Engineer: The target is an ATP-dependent DNA helicase RecG C-terminal domain-containing protein from Pseudomonadota, and the binder is an antibody Fv.

Target sequence: MAESHVVSGLIAKRAEMAGLIDHHKKELSRIAGDLAHVDATIKLFAPEINLRTMHVKAHRQRNQFFRPGECQRLVLEDFRAADGAALSSRQIADQLASKKGLGADMTVQMQKNALAVLHRLEKVGMVVPAGRDGQAQTWKLV

Starting design: VH: QVQLVQSGAEVKKPGASVKVSCKAFGYTFTNHRMHWVRQAPGQGLEWVGWIDPDDGRTRYAQKFQGRVTMTRDTSISTAYMELSRLRSDDTAVYYCARFSVTPASGFASWGQGTMVTVSS VL: DIQMTQSPSSVSASVGDRVTIACQASQYSDYGVNWYQQRPGKAPQLLIYAADRLQSGVPSRFSGSGSGTDFTLTINSLQPEDFATYYCQQRLDGVYTFGGGTKLEIK

Predicted complex (target, then binder):
Amino acid sequence: MAESHVVSGLIAKRAEMAGLIDHHKKELSRIAGDLAHVDATIKLFAPEINLRTMHVKAHRQRNQFFRPGECQRLVLEDFRAADGAALSSRQIADQLASKKGLGADMTVQMQKNALAVLHRLEKVGMVVPAGRDGQAQTWKLV
Amino acid sequence: QVQLVQSGAEVKKPGASVKVSCKAFGYTFTNHRMHWVRQAPGQGLEWVGWIDPDDGRTRYAQKFQGRVTMTRDTSISTAYMELSRLRSDDTAVYYCARFSVTPASGFASWGQGTMVTVSS
Amino acid sequence: DIQMTQSPSSVSASVGDRVTIACQASQYSDYGVNWYQQRPGKAPQLLIYAADRLQSGVPSRFSGSGSGTDFTLTINSLQPEDFATYYCQQRLDGVYTFGGGTKLEIK
Repeated sequence: MAESHVVSGLIAKRAEMAGLIDHHKKELSRIAGDLAHVDATIKLFAPEINLRTMHVKAHRQRNQFFRPGECQRLVLEDFRAADGAALSSRQIADQLASKKGLGADMTVQMQKNALAVLHRLEKVGMVVPAGRDGQAQTWKLV
Repeated sequence: QVQLVQSGAEVKKPGASVKVSCKAFGYTFTNHRMHWVRQAPGQGLEWVGWIDPDDGRTRYAQKFQGRVTMTRDTSISTAYMELSRLRSDDTAVYYCARFSVTPASGFASWGQGTMVTVSS
Repeated sequence: DIQMTQSPSSVSASVGDRVTIACQASQYSDYGVNWYQQRPGKAPQLLIYAADRLQSGVPSRFSGSGSGTDFTLTINSLQPEDFATYYCQQRLDGVYTFGGGTKLEIK
């Protein structure tokens, strides 16, 4: 019995999503285990400390990919290389991913990084909004 | 899909001027410079210059300074190149081309070319 | 303006041969060199950008190398469709320059 192309595609997507869930569950378990060991060590040396009230430091994903100032420098390089062309955040994201050796699965994160830089550069007057390419907003260097 | 469509062939006498047009399709015309490149029969490629359609700024190769004028009409997404005081060695195919910046960084889109013949 | 010296001006080769074409710029540019293929009666087509990056759809037998002011295009195992004219191109400070071209002919 042959499956339809639509059903086969949905089955493949489900497998992909289930695998991603399994990956994150394993990472959560590993980190929880590490935290438990850290907590046990704290209790050994300072049993009076209340672990329930301790500060939780926010996780910052952007620091995983760029050194301080690096993302902005790479975005400005993209504009200089564009020789007057307007660029969308997706175009910049693709170039960031390429320059950092990252795969297409990182495009959403790179686009977030690019937009943050674009908004900062626009705020200080270094880039301006330009014409749209289809639905995509573009910017160009002043 | 980027497409550049140029005006038809021209035959001119020495001393005259020629104006070649290039109509752009498939992208935001004002977001990219438009370049002009010529090629004499049996010869190599020669960059003439560019225009920024957004503000009309131009840059010309030194060889063409004073003889070339590039303009555009943004309402019809069309760039123009005018070459004056024509000489027989201006006989060439004139291409418009767009410099692409992603994923490749180069002249990835070209017009079909316009033959300009300058003869007595 | 940048001067681009391309050599040789022509080369004769056989199908299956390896051919190397050289391009030398008078000035350094951060952007490297682009390479184009032009068949008779057609507009040029981009092969290589940024000295060594292959344009989408270009066969892997084409490769580029070089840095600074000296660049090469290499075609491994020539095919019949590779007999064409090849141009290098550089840009600096808003000025663009092509090399003089190399005509690749069947021996």

How does it sit?

Analyst: It has no reliably predicted position on the target. Every structure and effect here is computed, and none comes from a binding measurement. Numbering is sequential along each chain; antibody residues carry VH or VL, and all others belong to the target.

Engineer: The first step changes VL aspartate 30 to lysine and VL glycine 94 to serine. What happens?

Analyst: Without a starting pose, neither old residue has contacts to describe. The predicted effect is strongly positive, and this becomes the parent sequence. VL Ser94 hydrogen-bonds to target Asp83, while VL Lys30 has no lasting partner. The new hydroxyl may help anchor the antibody, though the mutations share the credit.

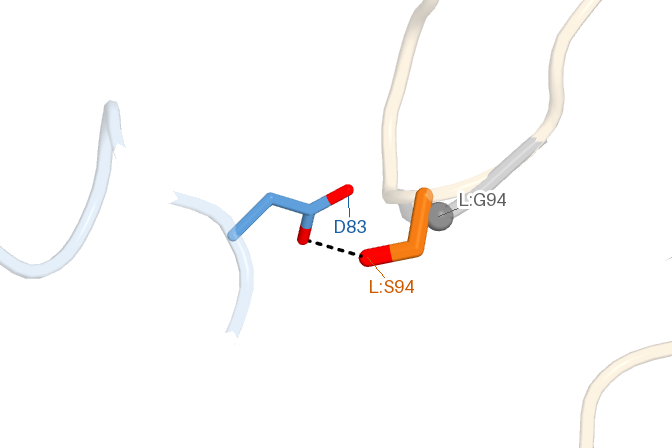
VL glycine 94 to serine beside Asp83, with the old side chain gray, the new one orange and the target blue. Only one of the repeated predictions is pictured each time, with dashes for its possible hydrogen bonds; the text counts only contacts that most of the models share.

Engineer: What about VH phenylalanine 99 to leucine, VH valine 101 to threonine and VH threonine 102 to arginine?

Analyst: VH Phe99 has no regular contact, VH Val101 rests against Ala82 and Ala85, and VH Thr102 hydrogen-bonds to Gln91. Predicted affinity is higher, so all three mutations are kept. VH Leu99 grazes Ala82 and Asp83, VH Thr101 grazes Leu87 and Gln91, and VH Arg102 is free. The gain may be indirect, since VH Pro103 now settles against Ala81, Leu87 and Gln95.

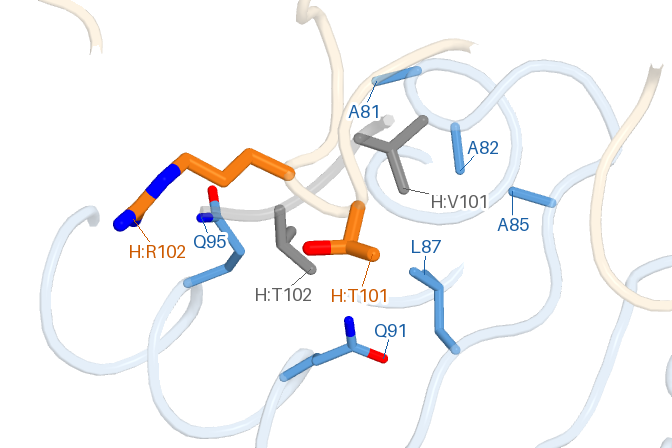
VH valine 101 to threonine and VH threonine 102 to arginine, with target Ala82, Ala85, Leu87 and Gln91.

Engineer: And VH threonine 28 to tryptophan, VH asparagine 31 to threonine and VL tyrosine 31 to lysine?

Analyst: VH Thr28 hydrogen-bonds to the Arg132 backbone, VH Asn31 to Ala86, Gly131 and Thr138, and VL Tyr31 to Glu77. The variant is far inferior by the score. It cannot be placed with confidence, plausibly because that polar network is disrupted.

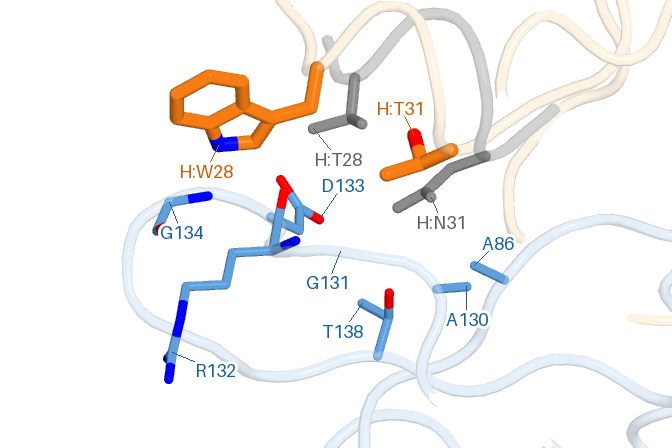
VH asparagine 31 to threonine and VH threonine 28 to tryptophan, with target Ala86, Gly131, Arg132 and Thr138.

Engineer: What follows from VH leucine 99 to phenylalanine, VH threonine 101 to glycine and VL lysine 30 to aspartate?

Analyst: Both VH residues touch the target lightly, and in this parent sequence VL Lys30 forms a salt bridge with Glu77. Predicted affinity is much lower. The bridge disappears, VH Gly101 has no partner, and VH Phe99 presses on Asp83. VH His35 gains a hydrogen bond to Asp83, but VH Arg33 loses its bond to that residue's backbone, and VH Pro103 leaves Ala81 and Leu87. The larger ring may disturb the fit around Asp83.

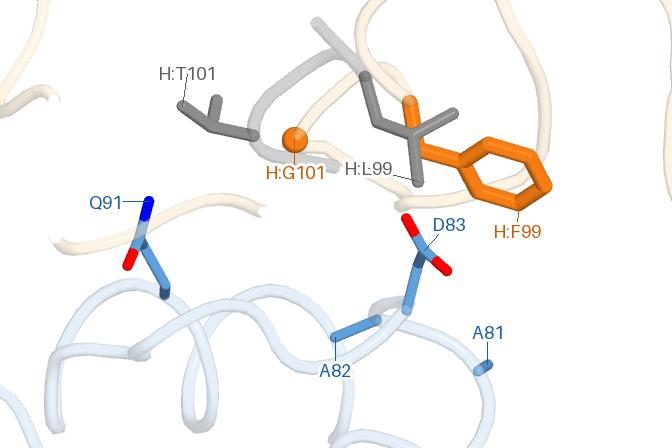
VH leucine 99 to phenylalanine and VH threonine 101 to glycine, with target Ala82, Asp83 and Gln91.

Engineer: How about VH aspartate 52 to tryptophan, VL lysine 30 to asparagine and VL tyrosine 31 to aspartate?

Analyst: VH Asp52 forms a salt bridge with Lys140, and both VL residues engage Glu77. This step is predicted to be very harmful. No dependable pose remains, perhaps because it removes charge pairs and puts an acid near Glu77.

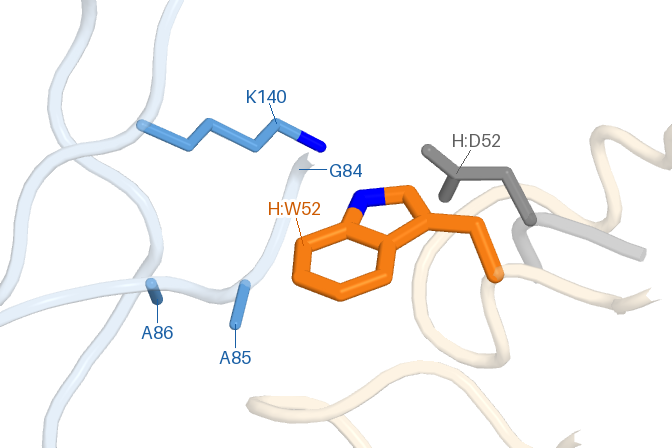
VH aspartate 52 to tryptophan, with target Gly84, Ala85, Ala86 and Lys140.

Engineer: What of VH threonine 28 to aspartate with VH proline 103 to glutamine?

Analyst: VH Thr28 touches Gly131 and bonds to Arg132, while VH Pro103 nestles among Asp78, Ala81, Leu87 and Gln95. The predicted effect is negative. VH Asp28 keeps only Gly131, and VH Gln103 only Asp78 and Gln95. Polar glutamine probably suits the nonpolar Ala81 and Leu87 less well, and the missing hydrogen bond may also matter.

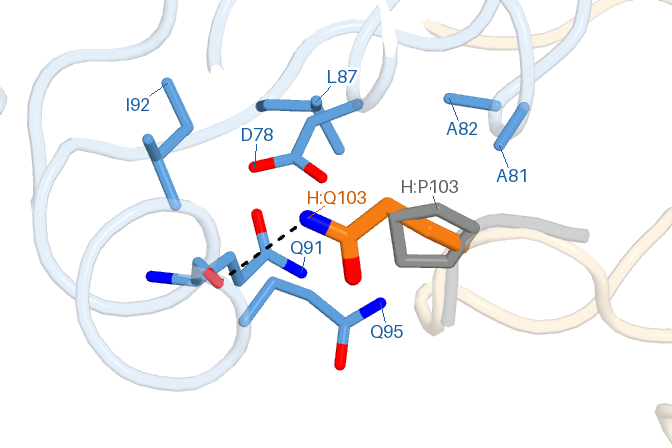
VH proline 103 to glutamine, with target Asp78, Ala81, Leu87 and Gln95.

Engineer: And VH threonine 101 to glycine, VL serine 29 to aspartate and VL aspartate 52 to asparagine?

Analyst: VH Thr101 brushes Leu87 and Gln91; neither VL residue holds the target. The step is predicted to be harmless, with no clear gain, so the parent sequence stays. VH Gly101 hydrogen-bonds to Gln91 through its backbone, perhaps replacing one modest contact with another, and the VL positions remain unengaged.

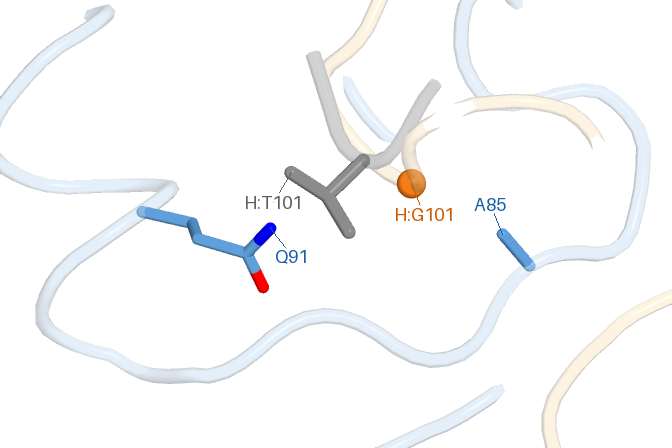
VH threonine 101 to glycine, with target Ala85 and Gln91.

Engineer: What do VH histidine 32 to tyrosine and VH phenylalanine 107 to arginine do?

Analyst: VH His32 just reaches Ala85, and VH Phe107 has no persistent target contact. By the score, this variant is far inferior. VH Tyr32 leans on Ala85, but the antibody shifts: VH Thr28 loses its contacts, VH Asn31 loses its backbone bond to Ala86, and VH Arg57 approaches the similarly charged Lys140. New bonds to Asp83 and Ala81 do not compensate. VH Arg107 finds no target partner, and may instead unsettle the antibody's own packing.

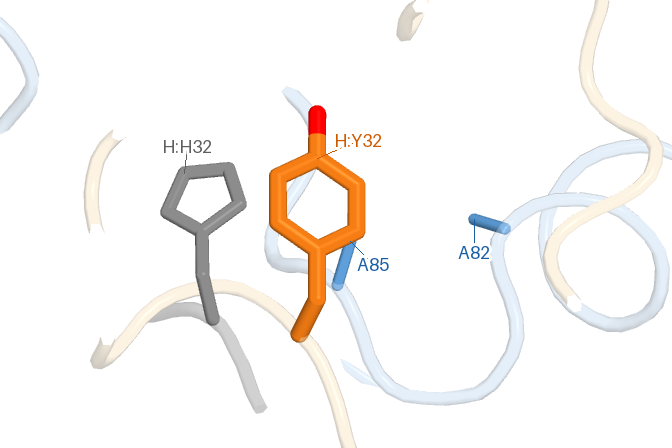
VH histidine 32 to tyrosine, with target Ala82 and Ala85.

Engineer: How do VL arginine 91 to phenylalanine and VL tyrosine 96 to phenylalanine fare?

Analyst: VL Arg91 forms a salt bridge with Asp83 and hydrogen-bonds to the backbones of Arg80 and Ala81. VL Tyr96 hydrogen-bonds to Asp83. Predicted affinity is far lower. Both new rings touch Asp83, but neither can donate a hydrogen bond, which likely leaves its charge covered and poorly satisfied.

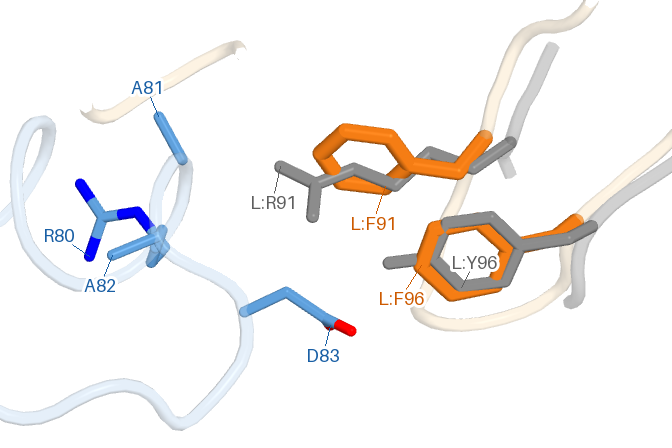
VL arginine 91 to phenylalanine and VL tyrosine 96 to phenylalanine, with target Arg80, Ala81 and Asp83.

Engineer: And VH aspartate 52 to tyrosine with VL serine 94 to tyrosine?

Analyst: VH Asp52 pairs with Lys140, and VL Ser94 with Asp83. The predicted effect is strongly negative. The pose becomes uncertain, suggesting that bulky rings cannot stand in for short polar groups at one or both sites.

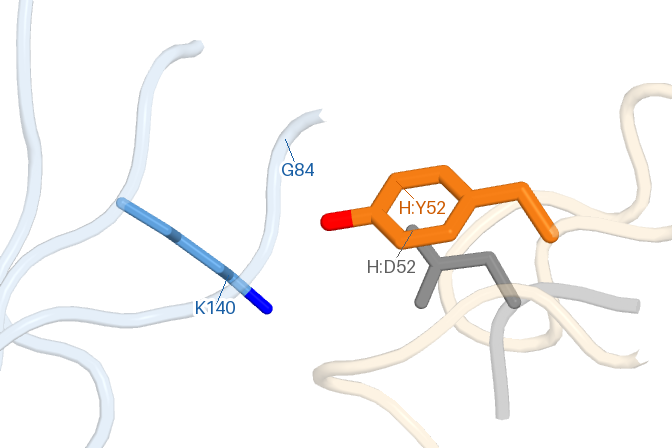
VH aspartate 52 to tyrosine, with target Gly84 and Lys140.

Engineer: What about VH threonine 30 to aspartate, VH proline 103 to isoleucine and VL tyrosine 31 to phenylalanine?

Analyst: The VH Thr30 backbone bonds to Lys140, VH Pro103 covers the Leu87 patch, and VL Tyr31 bonds to Glu77 and touches Ala81. The combination is predicted to be very harmful. VH Ile103 keeps the proline's partners, but VH Asp30 only skims Lys140, VL Phe31 lies against Arg80 and Ala81 without the Glu77 bond, and VH Ala104 loses its backbone bond to Ala81. Packing apparently cannot replace those hydrogen bonds.

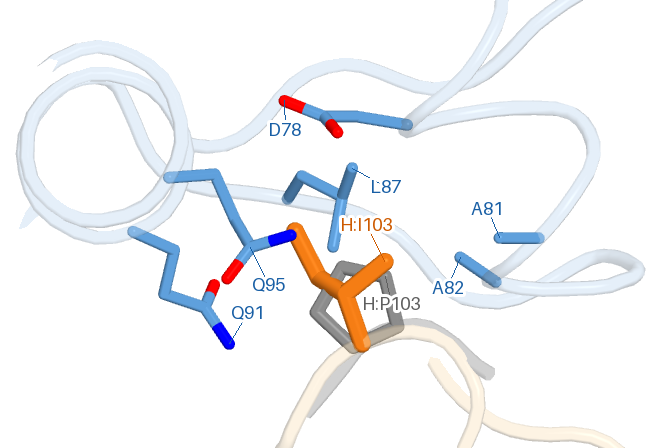
VH proline 103 to isoleucine, with target Asp78, Ala81, Leu87 and Gln95.

Engineer: What comes of VL lysine 30 to asparagine, VL arginine 91 to tyrosine and VL serine 94 to arginine?

Analyst: VL Lys30 pairs with Glu77, while VL Arg91 and VL Ser94 hold Asp83. Predicted affinity is much lower, and no trustworthy pose emerges. An arginine at VL 94 seemingly cannot replace the original arrangement around Asp83.

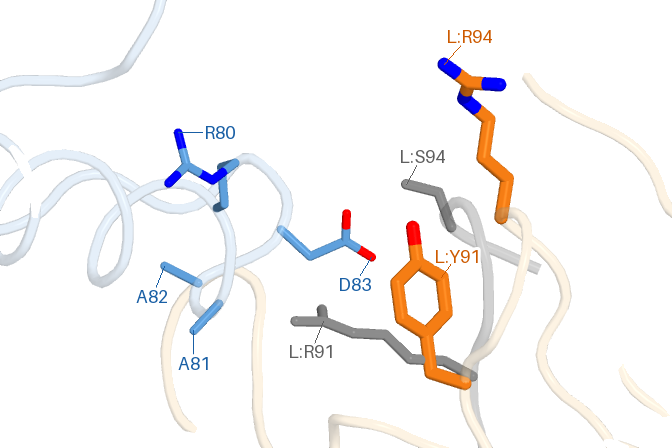
VL arginine 91 to tyrosine and VL serine 94 to arginine, laid onto the parent sequence's pose, with target Arg80, Ala81 and Asp83.

Engineer: And VH serine 100 to valine, VH proline 103 to leucine and VH alanine 104 to leucine?

Analyst: VH Ser100 has no stable partner, VH Pro103 sits on its patch, and VH Ala104 bonds backbone to backbone with Ala81. The variant is inferior by the score. VH Val100 stays unengaged, VH Leu103 loses Ala81, and VH Leu104 scarcely reaches it. Larger side chains may hold the loop away from the target helix.

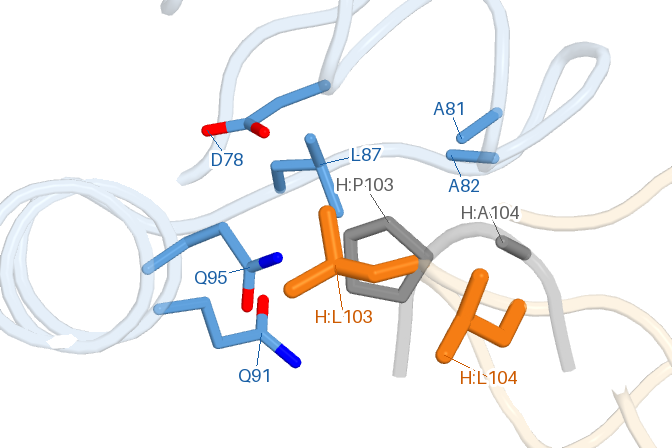
VH proline 103 to leucine and VH alanine 104 to leucine, with target Asp78, Ala81, Leu87 and Gln95.

Engineer: How about VH histidine 32 to tyrosine, VH arginine 102 to threonine and VL lysine 30 to aspartate?

Analyst: VH His32 grazes Ala85, VH Arg102 is free, and VL Lys30 pairs with Glu77. Predicted affinity is about unchanged, and the parent sequence stays. VH Tyr32 rests on Ala85, VH Thr102 brushes Gln95, and the salt bridge goes. That bridge therefore looks dispensable, and the earlier loss with VH Tyr32 more likely reflects VH Arg107.

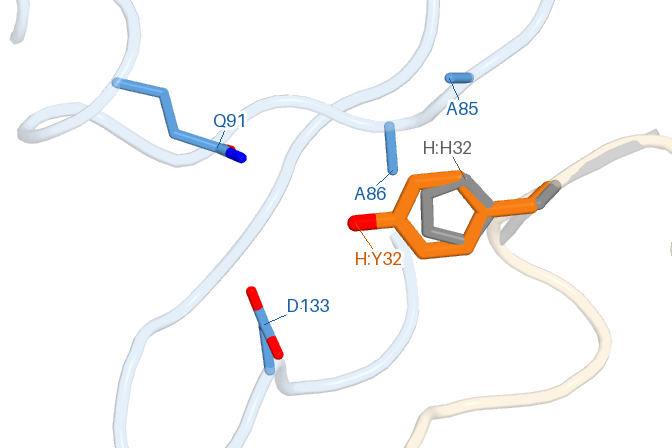
VH histidine 32 to tyrosine, with target Ala85, Ala86, Gln91 and Asp133.

Engineer: What of VH leucine 99 to proline with VH alanine 104 to leucine?

Analyst: VH Leu99 lightly touches Ala82 and Asp83, and VH Ala104 has its backbone bond to Ala81. The predicted effect is negative. VH Pro99 loses contact, VH Leu104 meets Ala81 without that bond, and VH Pro103 slips off Ala81. Although VH Thr101 gains a bond to Gln91, the loop probably fits less closely.

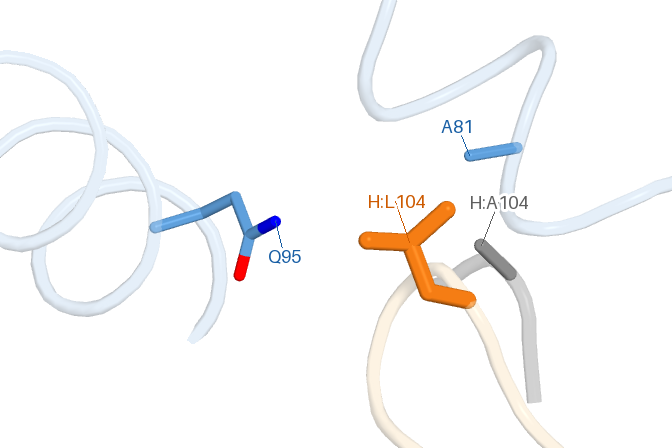
VH alanine 104 to leucine, with target Ala81 and Gln95.

Engineer: And VH aspartate 54 to tryptophan, VH threonine 101 to glycine and VL lysine 30 to aspartate?

Analyst: VH Asp54 forms a salt bridge with Lys140, VH Thr101 skims Leu87 and Gln91, and VL Lys30 pairs with Glu77. This variant is superior by the score and becomes the parent sequence. VH Trp54 lies across Val128, Ala130 and Lys140, the VH Gly101 backbone bonds to Gln91, and VL Asp30 is unengaged. Covering nonpolar surface while VH Asp52 still pairs with Lys140 is a plausible explanation, though no variant isolates the tryptophan.

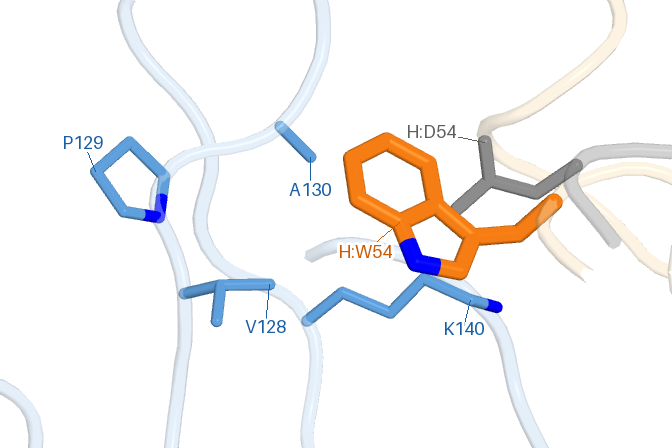
VH aspartate 54 to tryptophan, with target Val128, Pro129, Ala130 and Lys140.

Engineer: Which design ranks highest overall?

Analyst: That one, with a confidently modelled interface and predicted affinity far higher than at the start. It carries VH Trp54, VH Leu99, VH Gly101, VH Arg102 and VL Ser94, with VL 30 back to aspartate.

Its sequence: VH: QVQLVQSGAEVKKPGASVKVSCKAFGYTFTNHRMHWVRQAPGQGLEWVGWIDPWDGRTRYAQKFQGRVTMTRDTSISTAYMELSRLRSDDTAVYYCARLSGRPASGFASWGQGTMVTVSS VL: DIQMTQSPSSVSASVGDRVTIACQASQYSDYGVNWYQQRPGKAPQLLIYAADRLQSGVPSRFSGSGSGTDFTLTINSLQPEDFATYYCQQRLDSVYTFGGGTKLEIK

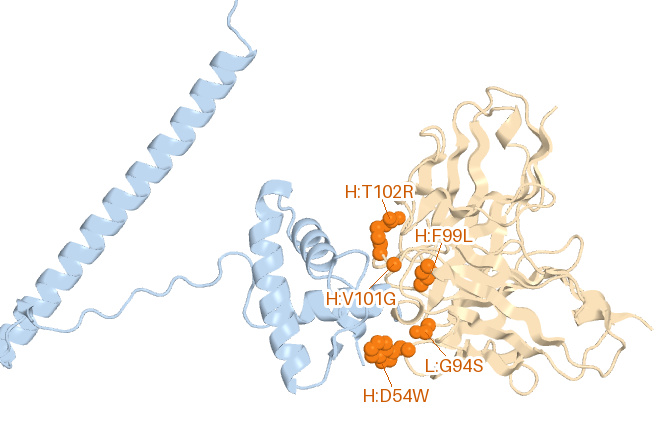
The final complex, with the target pale blue, the binder pale orange and side chains that differ from the start as orange spheres.

Engineer: So what does this target want from a binder?

Analyst: The predictions favor surrounding Asp83 with positive charge and hydroxyls, supplied by VH Arg33, VL Arg91, VL Ser94 and VL Tyr96. Around Ala81 they favor compact VH Pro103 and VH Ala104, with VL Tyr31 alongside. Small polar VH Thr28 and VH Asn31 hold the Ala86 and Gly131 region, while Lys140 and its neighbors suit an acid at VH 52 and a large aromatic at VH 54. VL 30, VH 101 and VH 102 appear more tolerant.

They disfavor combinations that strip hydrogen-bond donors from Asp83, put rings at VH 52, enlarge VH 103 or VH 104, or charge VH 107. Because the mutations come in groups, each single-position preference remains an inference.